# Minibinder variants against a bifunctional aldolase

The target is bifunctional 4-hydroxy-2-oxoglutarate aldolase/2-dehydro-3-deoxy-phosphogluconate aldolase.

Target sequence: MVEHSVNIIKRLEKEKIIVIIRGINQKDSIPIAEALVEGGIRFIEVTMNTKGALEIIKEWRDHFKHDDVFIGAGTVLNIEMASSAIDAGAQYIVTPNLDEEVVELACREGIEIFPGVMTPTEIMKAIKAGAKAVKLFPMGELGLNYLKEIKAPLSDVKMIATGGVDVGNIQDYLKNGVIAVGIGSNIINKDMIEKKNFKGLTDLAKRFINLSNRIE

Starting minibinder: SDEEMAKELQFLTPEYFSKISAADLAALIKAVQNAIAQTTDPKKKKRRENFLANLKKAYEIRKAKDAQ

Predicted complex (target, then binder):
């Protein structure tokens, strides 16, 4: 239904966290997603360079069809990948860099997209192409001071900080005006998954959610 | 993780960066240089140095392009 796509940005502003899942075994896709959702996560995405990514998107969409969970595709590099992800049921698209054709495609399909950007030039191009929010990546290399500098003249741009987000810095990013953060390996713990410690994954997700709710 | 960052960072090439204005690239270079100066962790410092090298390559490509 179209209602979910209309509310994606507003809902993300409330939920504050996108979990990025890369390189998992497809057999673990449902247990991982269930553990994250039990911990309070509502936005999950699988990267398109994950084996079986399209099947994982389909599985999650079916499994959570009656739940308030939003399924995205990450590492979308071109229009063919974008089209495939949308056909599989992706409700939003995330890219590592700016490809204006991919942004325009997502917008024509009524699918929110968060293009990877670092600079005012890229941000302006992304918004002109139709993006309503942008992914600031890679924040770990750029640093918190850069976020402060770029937000000052662009305070009305909705930004998602991605790259190196952990329990130690999530609050710093949120306090400095991003609407959300993207979290990958610092929440998707491969040792926990290998040992089938999905309760541990839930507890870690709860920790991130609690920190995101304690801003100020 | 370093491996996760490397997999995603590979799509931020010097060719891609050369599409960004020279002024924005200079600002990025300065930001990463300042971040390197504040870094005590050798592994994190090396990551930032590698990223800086890519930005500098892009800056030179962009400067040459603008001179034409």
């Amino acid at each position: 239904m179209v209602e979910h796509s209309v509310n994606i940005i507003k809902r993300l502003e409330k939920e504050k966290i996108i979990v990025i899942i890369r390189g998992i075994n497809q057999k673990d896709s449902i247990p991982i997603a269930e553990a994250l959702v039990e911990g309070g996560i509502r936005f999950i995405e699988v990267t398109m360079n994950t084996k079986g990514a399209l099947e994982i998107i389909k599985e999650w969409r079916d499994h959570f069809k009656h739940d308030d969970v939003f399924i995205g595709a990450g590492t979308v590099l071109n229009i063919e990948m974008a089209s495939s992800a949308i056909d599989a049921g992706a409700q939003y698209i995330v890219t590592p860099n700016l490809d204006e054709e991919v942004v325009e495609l997502a917008c024509r399909e009524g699918i929110e997209i968060f293009p990877g950007v670092m600079t005012p030039t890229e941000i302006m191009k992304a918004i002109k192409a139709g993006a309503k929010a942008v992914k600031l990546f890679p924040m770990g290399e750029l640093g918190l001071n850069y976020l402060k500098e770029i937000k000052a003249p662009l305070s009305d741009v909705k930004m998602i900080a991605t790259g190196g987000v952990d329990v130690g810095n999530i609050q710093d990013y949120l306090k400095n005006g991003v609407i959300a953060v993207g979290i990958g390996s610092n929440i998707i713990n491969k040792d926990m998954i290998e040992k089938k410690n999905f309760k541990g994954l839930t507890d870690l997700a709860k920790r991130f959610i609690n920190l995101s709710n304690r801003i100020e | 993780s370093d491996e996760e960052m490397a997999k995603e960072l590979q799509f931020l090439t010097p060719e891609y960066f050369s599409k960004i204005s020279a002024a924005d690239l200079a600002a990025l270079i300065k930001a990463v240089q300042n971040a390197i100066a504040q870094t005590t962790d050798p592994k994190k410092k090396k990551r930032r140095e590698n990223f800086l090298a890519n930005l500098k390559k892009a800056y030179e490509i962009r400067k040459a392009k603008d001179a034409q």

All structures and binding changes here are computational predictions, not measurements.

## p.Glu8Met, p.Phe11Thr and p.Tyr16Thr

In binder helix 1, Glu8 forms salt bridges with target Arg22 and Lys135, while Phe11 rests on target Thr75, Leu77 and Pro96. Binder Tyr16, in helix 2, hydrogen-bonds to target Glu122 and the Leu98 backbone.

Together, these edits leave predicted binding basically where it was. Met8 touches only target Phe137, Thr11 only target Leu77, and Thr16 has no stable partner. The contacts do not explain why such losses cost so little. The starting design remains the baseline.

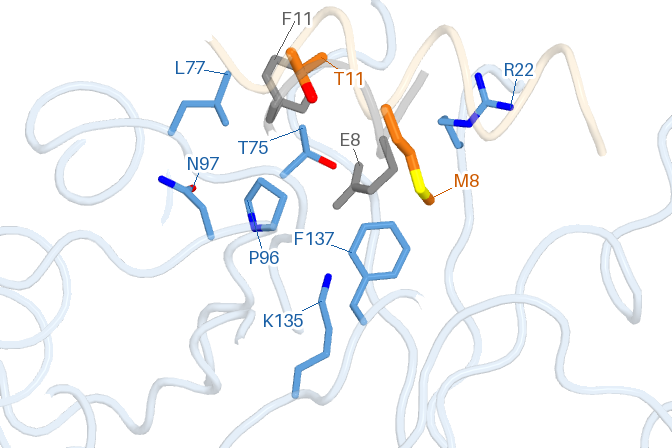
Edits p.Glu8Met and p.Phe11Thr near target Arg22, Leu77, Lys135 and Phe137, with old side chains gray, new ones orange and target residues blue. Each close-up shows one of several predicted models, with close polar atoms joined by dashes; the text goes by what most predictions agree on, which may be fewer bonds.

## p.Asp24Phe

Binder Asp24, in helix 3, lies against target Thr119 and hydrogen-bonds to the side chain and backbone of target Thr121.

If you make this edit, predicted binding falls sharply. The mutant cannot be placed reliably on the target. A bulky ring unable to form those hydrogen bonds probably suits this polar spot poorly, and Asp24 stays.

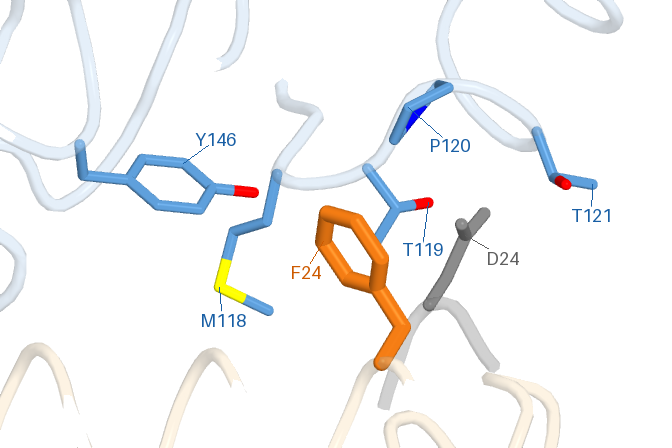
Edit p.Asp24Phe near target Thr119, Pro120 and Thr121.

## p.Lys19Tyr

Binder Lys19, in helix 2, only grazes target Lys125.

The mutant shows essentially unchanged predicted binding. Tyrosine settles against that lysine, but binder Phe11 loses contact with target Thr75 and Asn97, so gains and losses may cancel. The edit is not kept.

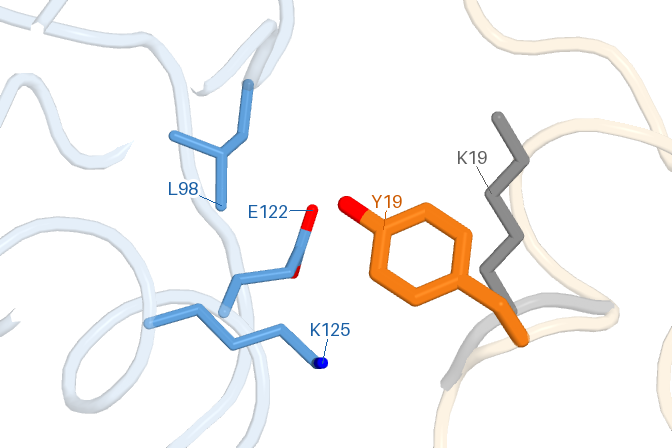
Edit p.Lys19Tyr near target Leu98, Glu122 and Lys125.

## p.Phe11Tyr

Binder Phe11 covers target Thr75, Leu77 and Pro96, and its backbone hydrogen-bonds to target Asn97.

Modelled binding is stronger for this mutant than for the baseline. Tyrosine preserves those contacts, while binder Met5 gains packing against target Phe137, and binder Glu8 against target Arg22. The added hydroxyl has no evident partner, so the benefit may come from how helix 1 sits. This becomes the baseline.

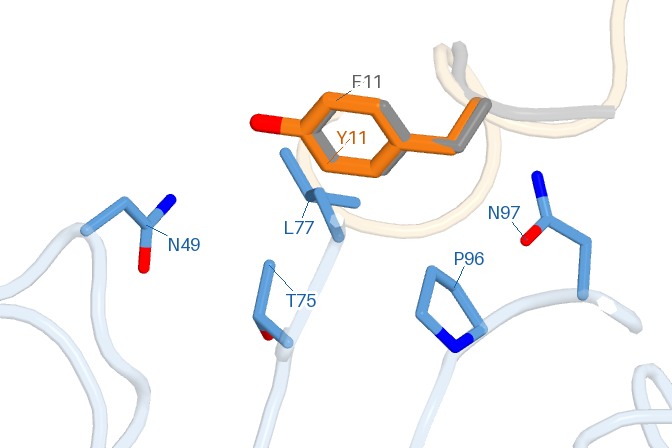
Edit p.Phe11Tyr near target Thr75, Leu77, Pro96 and Asn97.

## p.Val32Ile

Binder Val32, in helix 3, brushes target Glu141 and Leu142.

With this edit included, the binder is expected to track the baseline closely. The larger isoleucine reaches both residues, but other contacts shift, including binder Phe51 leaving target Glu141. Packing seems merely redistributed, and Val32 stays.

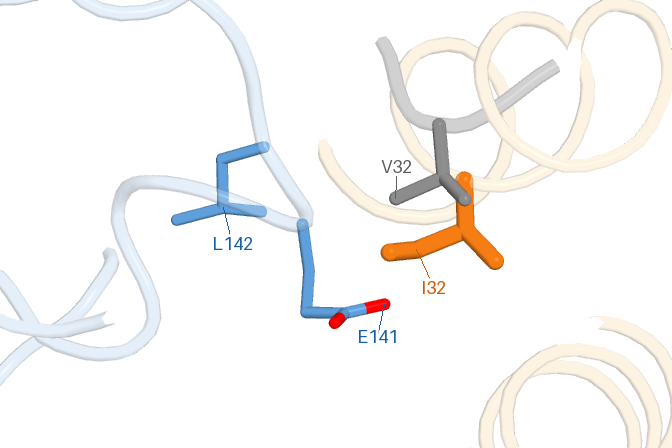
Edit p.Val32Ile near target Glu141 and Leu142.

## p.Tyr16Asp, p.Ser21Gln and p.Leu28Phe

Binder Tyr16 contacts target Asn97, Leu98 and Glu122, while Ser21, in a binder loop, has no lasting contact. Binder Leu28, in helix 3, nestles against target Met118, Thr119 and Tyr146.

This combination pushes predicted binding far downward, and no dependable bound arrangement emerges. Aspartate might repel target Glu122, or phenylalanine might overfill the leucine's space, but no single edit can be blamed. None is kept.

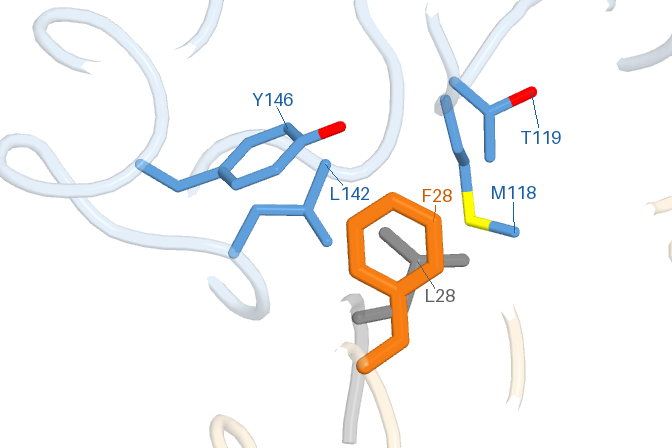
Edit p.Leu28Phe near target Met118, Thr119, Leu142 and Tyr146.

## p.Ala35Val

Binder Ala35, in helix 3, scarcely reaches target Glu141 and Leu142.

If you put valine here, computed binding goes up. It packs against both residues without changing contacts elsewhere, which suggests that its extra methyl groups fill a small gap. Val35 joins Tyr11 in the baseline.

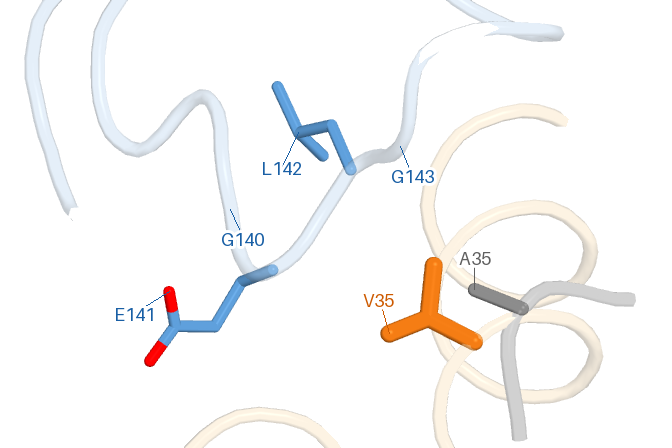
Edit p.Ala35Val near target Glu141 and Leu142.

## p.Asp24Glu

In this baseline, binder Asp24 touches target Thr119 and hydrogen-bonds to target Thr121.

The mutant shows about the same predicted binding. Glutamate keeps these contacts and adds a hydrogen bond to the target Thr121 backbone. The cost of ordering a longer, more flexible side chain may offset that bond. The baseline is unchanged.

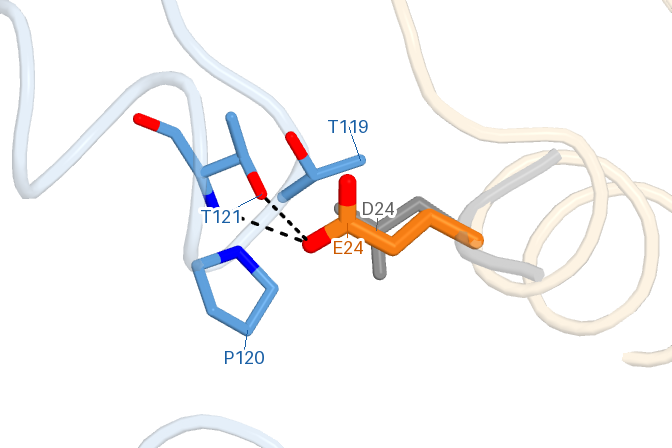
Edit p.Asp24Glu near target Thr119, Pro120 and Thr121.

## p.Ile20Gln

Binder Ile20, in the loop after helix 2, leans on target Thr119 and Glu122.

Modelled binding seems level with the baseline. Glutamine retains the packing and hydrogen-bonds to target Thr119, while binder Tyr16 loses packing against target Leu98. A new hydrogen bond often just replaces one to water, which may apply here. Ile20 stays.

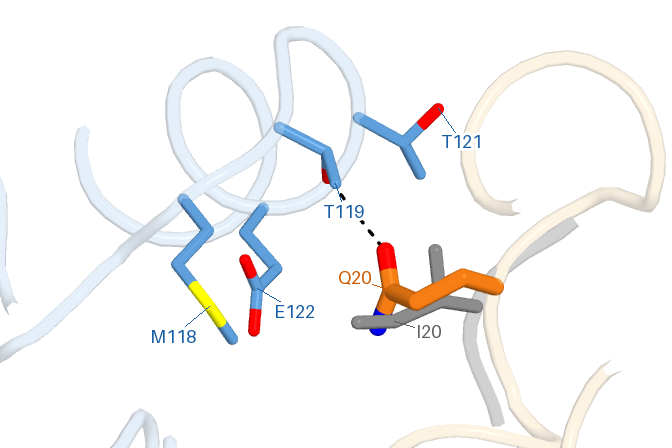
Edit p.Ile20Gln near target Thr119 and Glu122.

## p.Lys7Arg, p.Lys19Glu and p.Val35Trp

Binder Lys7, in helix 1, and Lys19 skim target Arg22 and Lys125, respectively. Binder Val35 sits against target Glu141 and Leu142.

With all three edits, the binder is predicted to fall far short of the baseline. Arg7 and Glu19 remain peripheral. Trp35 keeps valine's partners, reaches target Gly143 and hydrogen-bonds to the target Gly140 backbone. Accommodating so large a ring may strain the fit, but the contacts do not explain the drop, and tryptophan is not tested alone. All three are discarded.

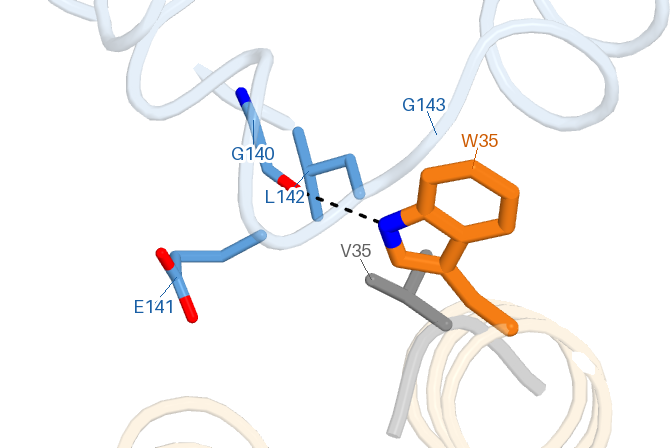
Edit p.Val35Trp near target Gly140, Glu141, Leu142 and Gly143.

## p.Met5Asn

Binder Met5, in helix 1, lies against target Phe137 and Gly163.

Basically, this edit leaves computed binding unmoved. Asparagine gives up that packing and only grazes target Gly164 and Ser185, while binder Lys7 settles against target Arg22. Either methionine contributes little or the new contact may compensate. Met5 stays.

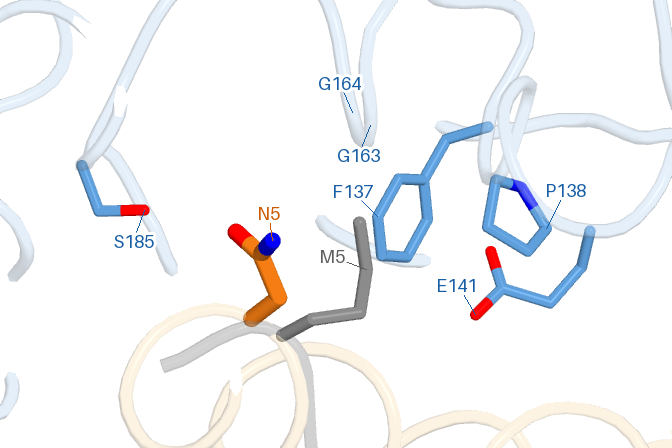
Edit p.Met5Asn near target Phe137, Gly163, Gly164 and Ser185.

## p.Ala31Lys

Binder Ala31, in helix 3, rests against target Tyr146.

If you substitute lysine, predicted binding goes down. Lys31 forms a salt bridge with target Glu149 but gives up the tyrosine contact. Binder Asp24 also loses its bond to target Thr121, and binder Val35 leaves target Leu142. The long side chain probably unsettles helix 3, so Ala31 stays.

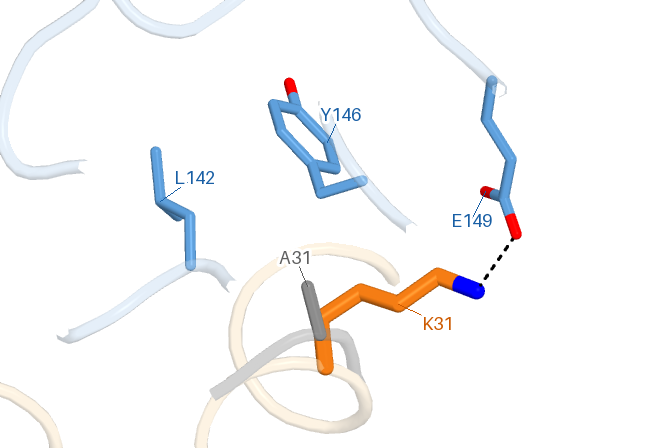
Edit p.Ala31Lys near target Leu142, Tyr146 and Glu149.

## p.Ser1Val, p.Lys7Arg and p.Asp24Asn

At the binder's N terminus, the Ser1 backbone hydrogen-bonds to target Ser185. Binder Lys7 lightly touches target Arg22, and binder Asp24 engages target Thr119 and Thr121.

This mutant shows reduced predicted binding. Val1 loses the hydrogen bond, Arg7 finds no steady partner, and Asn24 preserves aspartate's contacts. The lost terminal bond or the missing charge at binder position 24 could matter, but their effects cannot be separated. None of the edits is kept.

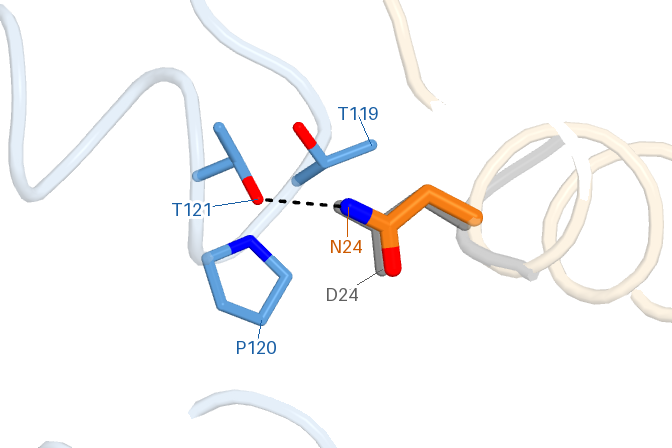
Edit p.Asp24Asn near target Thr119, Pro120 and Thr121.

## p.Glu8Ile

Binder Glu8 pairs with target Arg22 and Lys135, hydrogen-bonds to target Thr75, and touches target Pro96 and Phe137.

Modelled binding is weaker than for the baseline. Isoleucine packs against target Arg22 and Phe137 but makes none of the polar bonds. Lost charge is an incomplete explanation, since the mutant containing p.Glu8Met holds level. Isoleucine's branching near the backbone may also disturb helix 1, where binder Met5, Leu9 and Tyr11 each lose a contact. Glu8 stays.

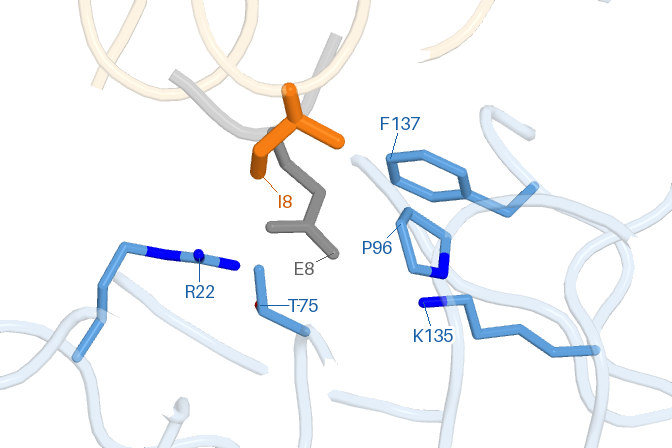
Edit p.Glu8Ile near target Arg22, Thr75, Lys135 and Phe137.

## p.Phe17Ile, p.Ser21Pro and p.Asp24Glu

Binder Phe17, in helix 2, touches target Met118. Binder Ser21 just reaches target Thr121, to which binder Asp24 hydrogen-bonds.

With these edits together, the binder is expected to outbind the baseline. Ile17 still touches target Met118, Pro21 packs against target Thr121, and Glu24 hydrogen-bonds to target Thr119 and Thr121, including the latter's backbone. Because p.Asp24Glu alone changes little, the gain appears to need at least one companion edit. Proline may stiffen the loop and help position the glutamate. All three are kept.

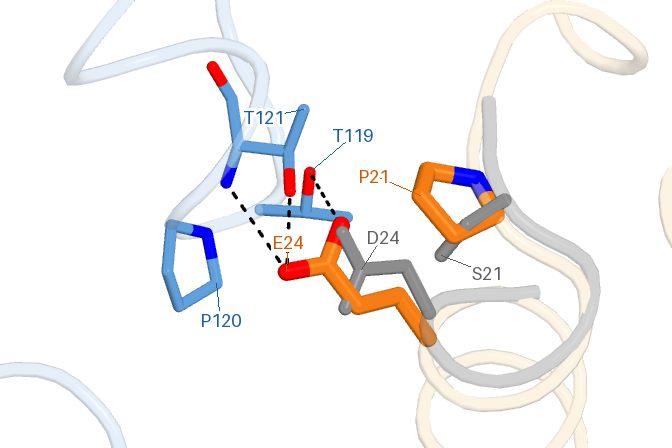
Edits p.Asp24Glu and p.Ser21Pro near target Thr119, Pro120 and Thr121.

## The final design

The best design carries p.Phe11Tyr, p.Phe17Ile, p.Ser21Pro, p.Asp24Glu and p.Ala35Val. Its predicted binding is far better than the starting design's, and its interface is modelled with confidence.

Final sequence: SDEEMAKELQYLTPEYISKIPAAELAALIKAVQNVIAQTTDPKKKKRRENFLANLKKAYEIRKAKDAQ

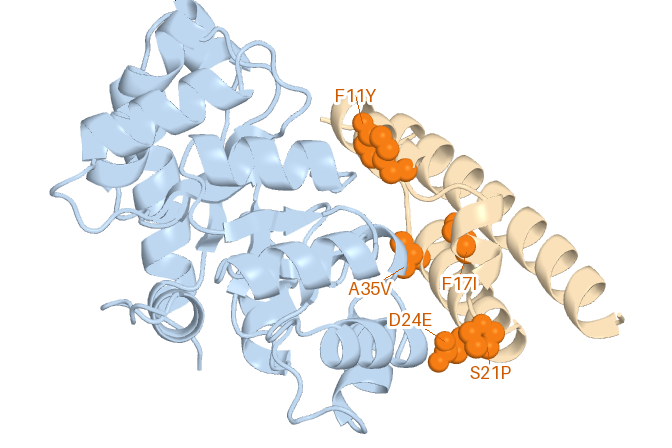
The final complex, with the target pale blue, the binder pale orange and side chains that differ from the start as orange spheres.

## What this target wants from a binder

In binder helix 1, the predictions favor tyrosine at position 11, over target Thr75, Leu77 and Pro96. At position 8 they prefer glutamate to isoleucine beside target Arg22 and Lys135, although one combined mutant tolerates losing the charge.

Around target Thr119 and Thr121, they favor a hydrogen-bonding acid at binder position 24, best as glutamate accompanied by Ile17 and Pro21. Along the rest of binder helix 3, they favor nonpolar side chains of modest size: Leu28 against target Met118 and Tyr146, Ala31 against the same tyrosine, and Val35 beside target Glu141. Binder Arg47, Arg48 and Phe51 also meet that glutamate, though alternatives there are untested.

The predictions argue against phenylalanine at binder position 24 and lysine at 31. Large aromatics at 28 and 35 are suspect too, though seen only in combinations. An added hydrogen bond or salt bridge is not enough to improve predicted binding, so check what each edit does to its neighbors.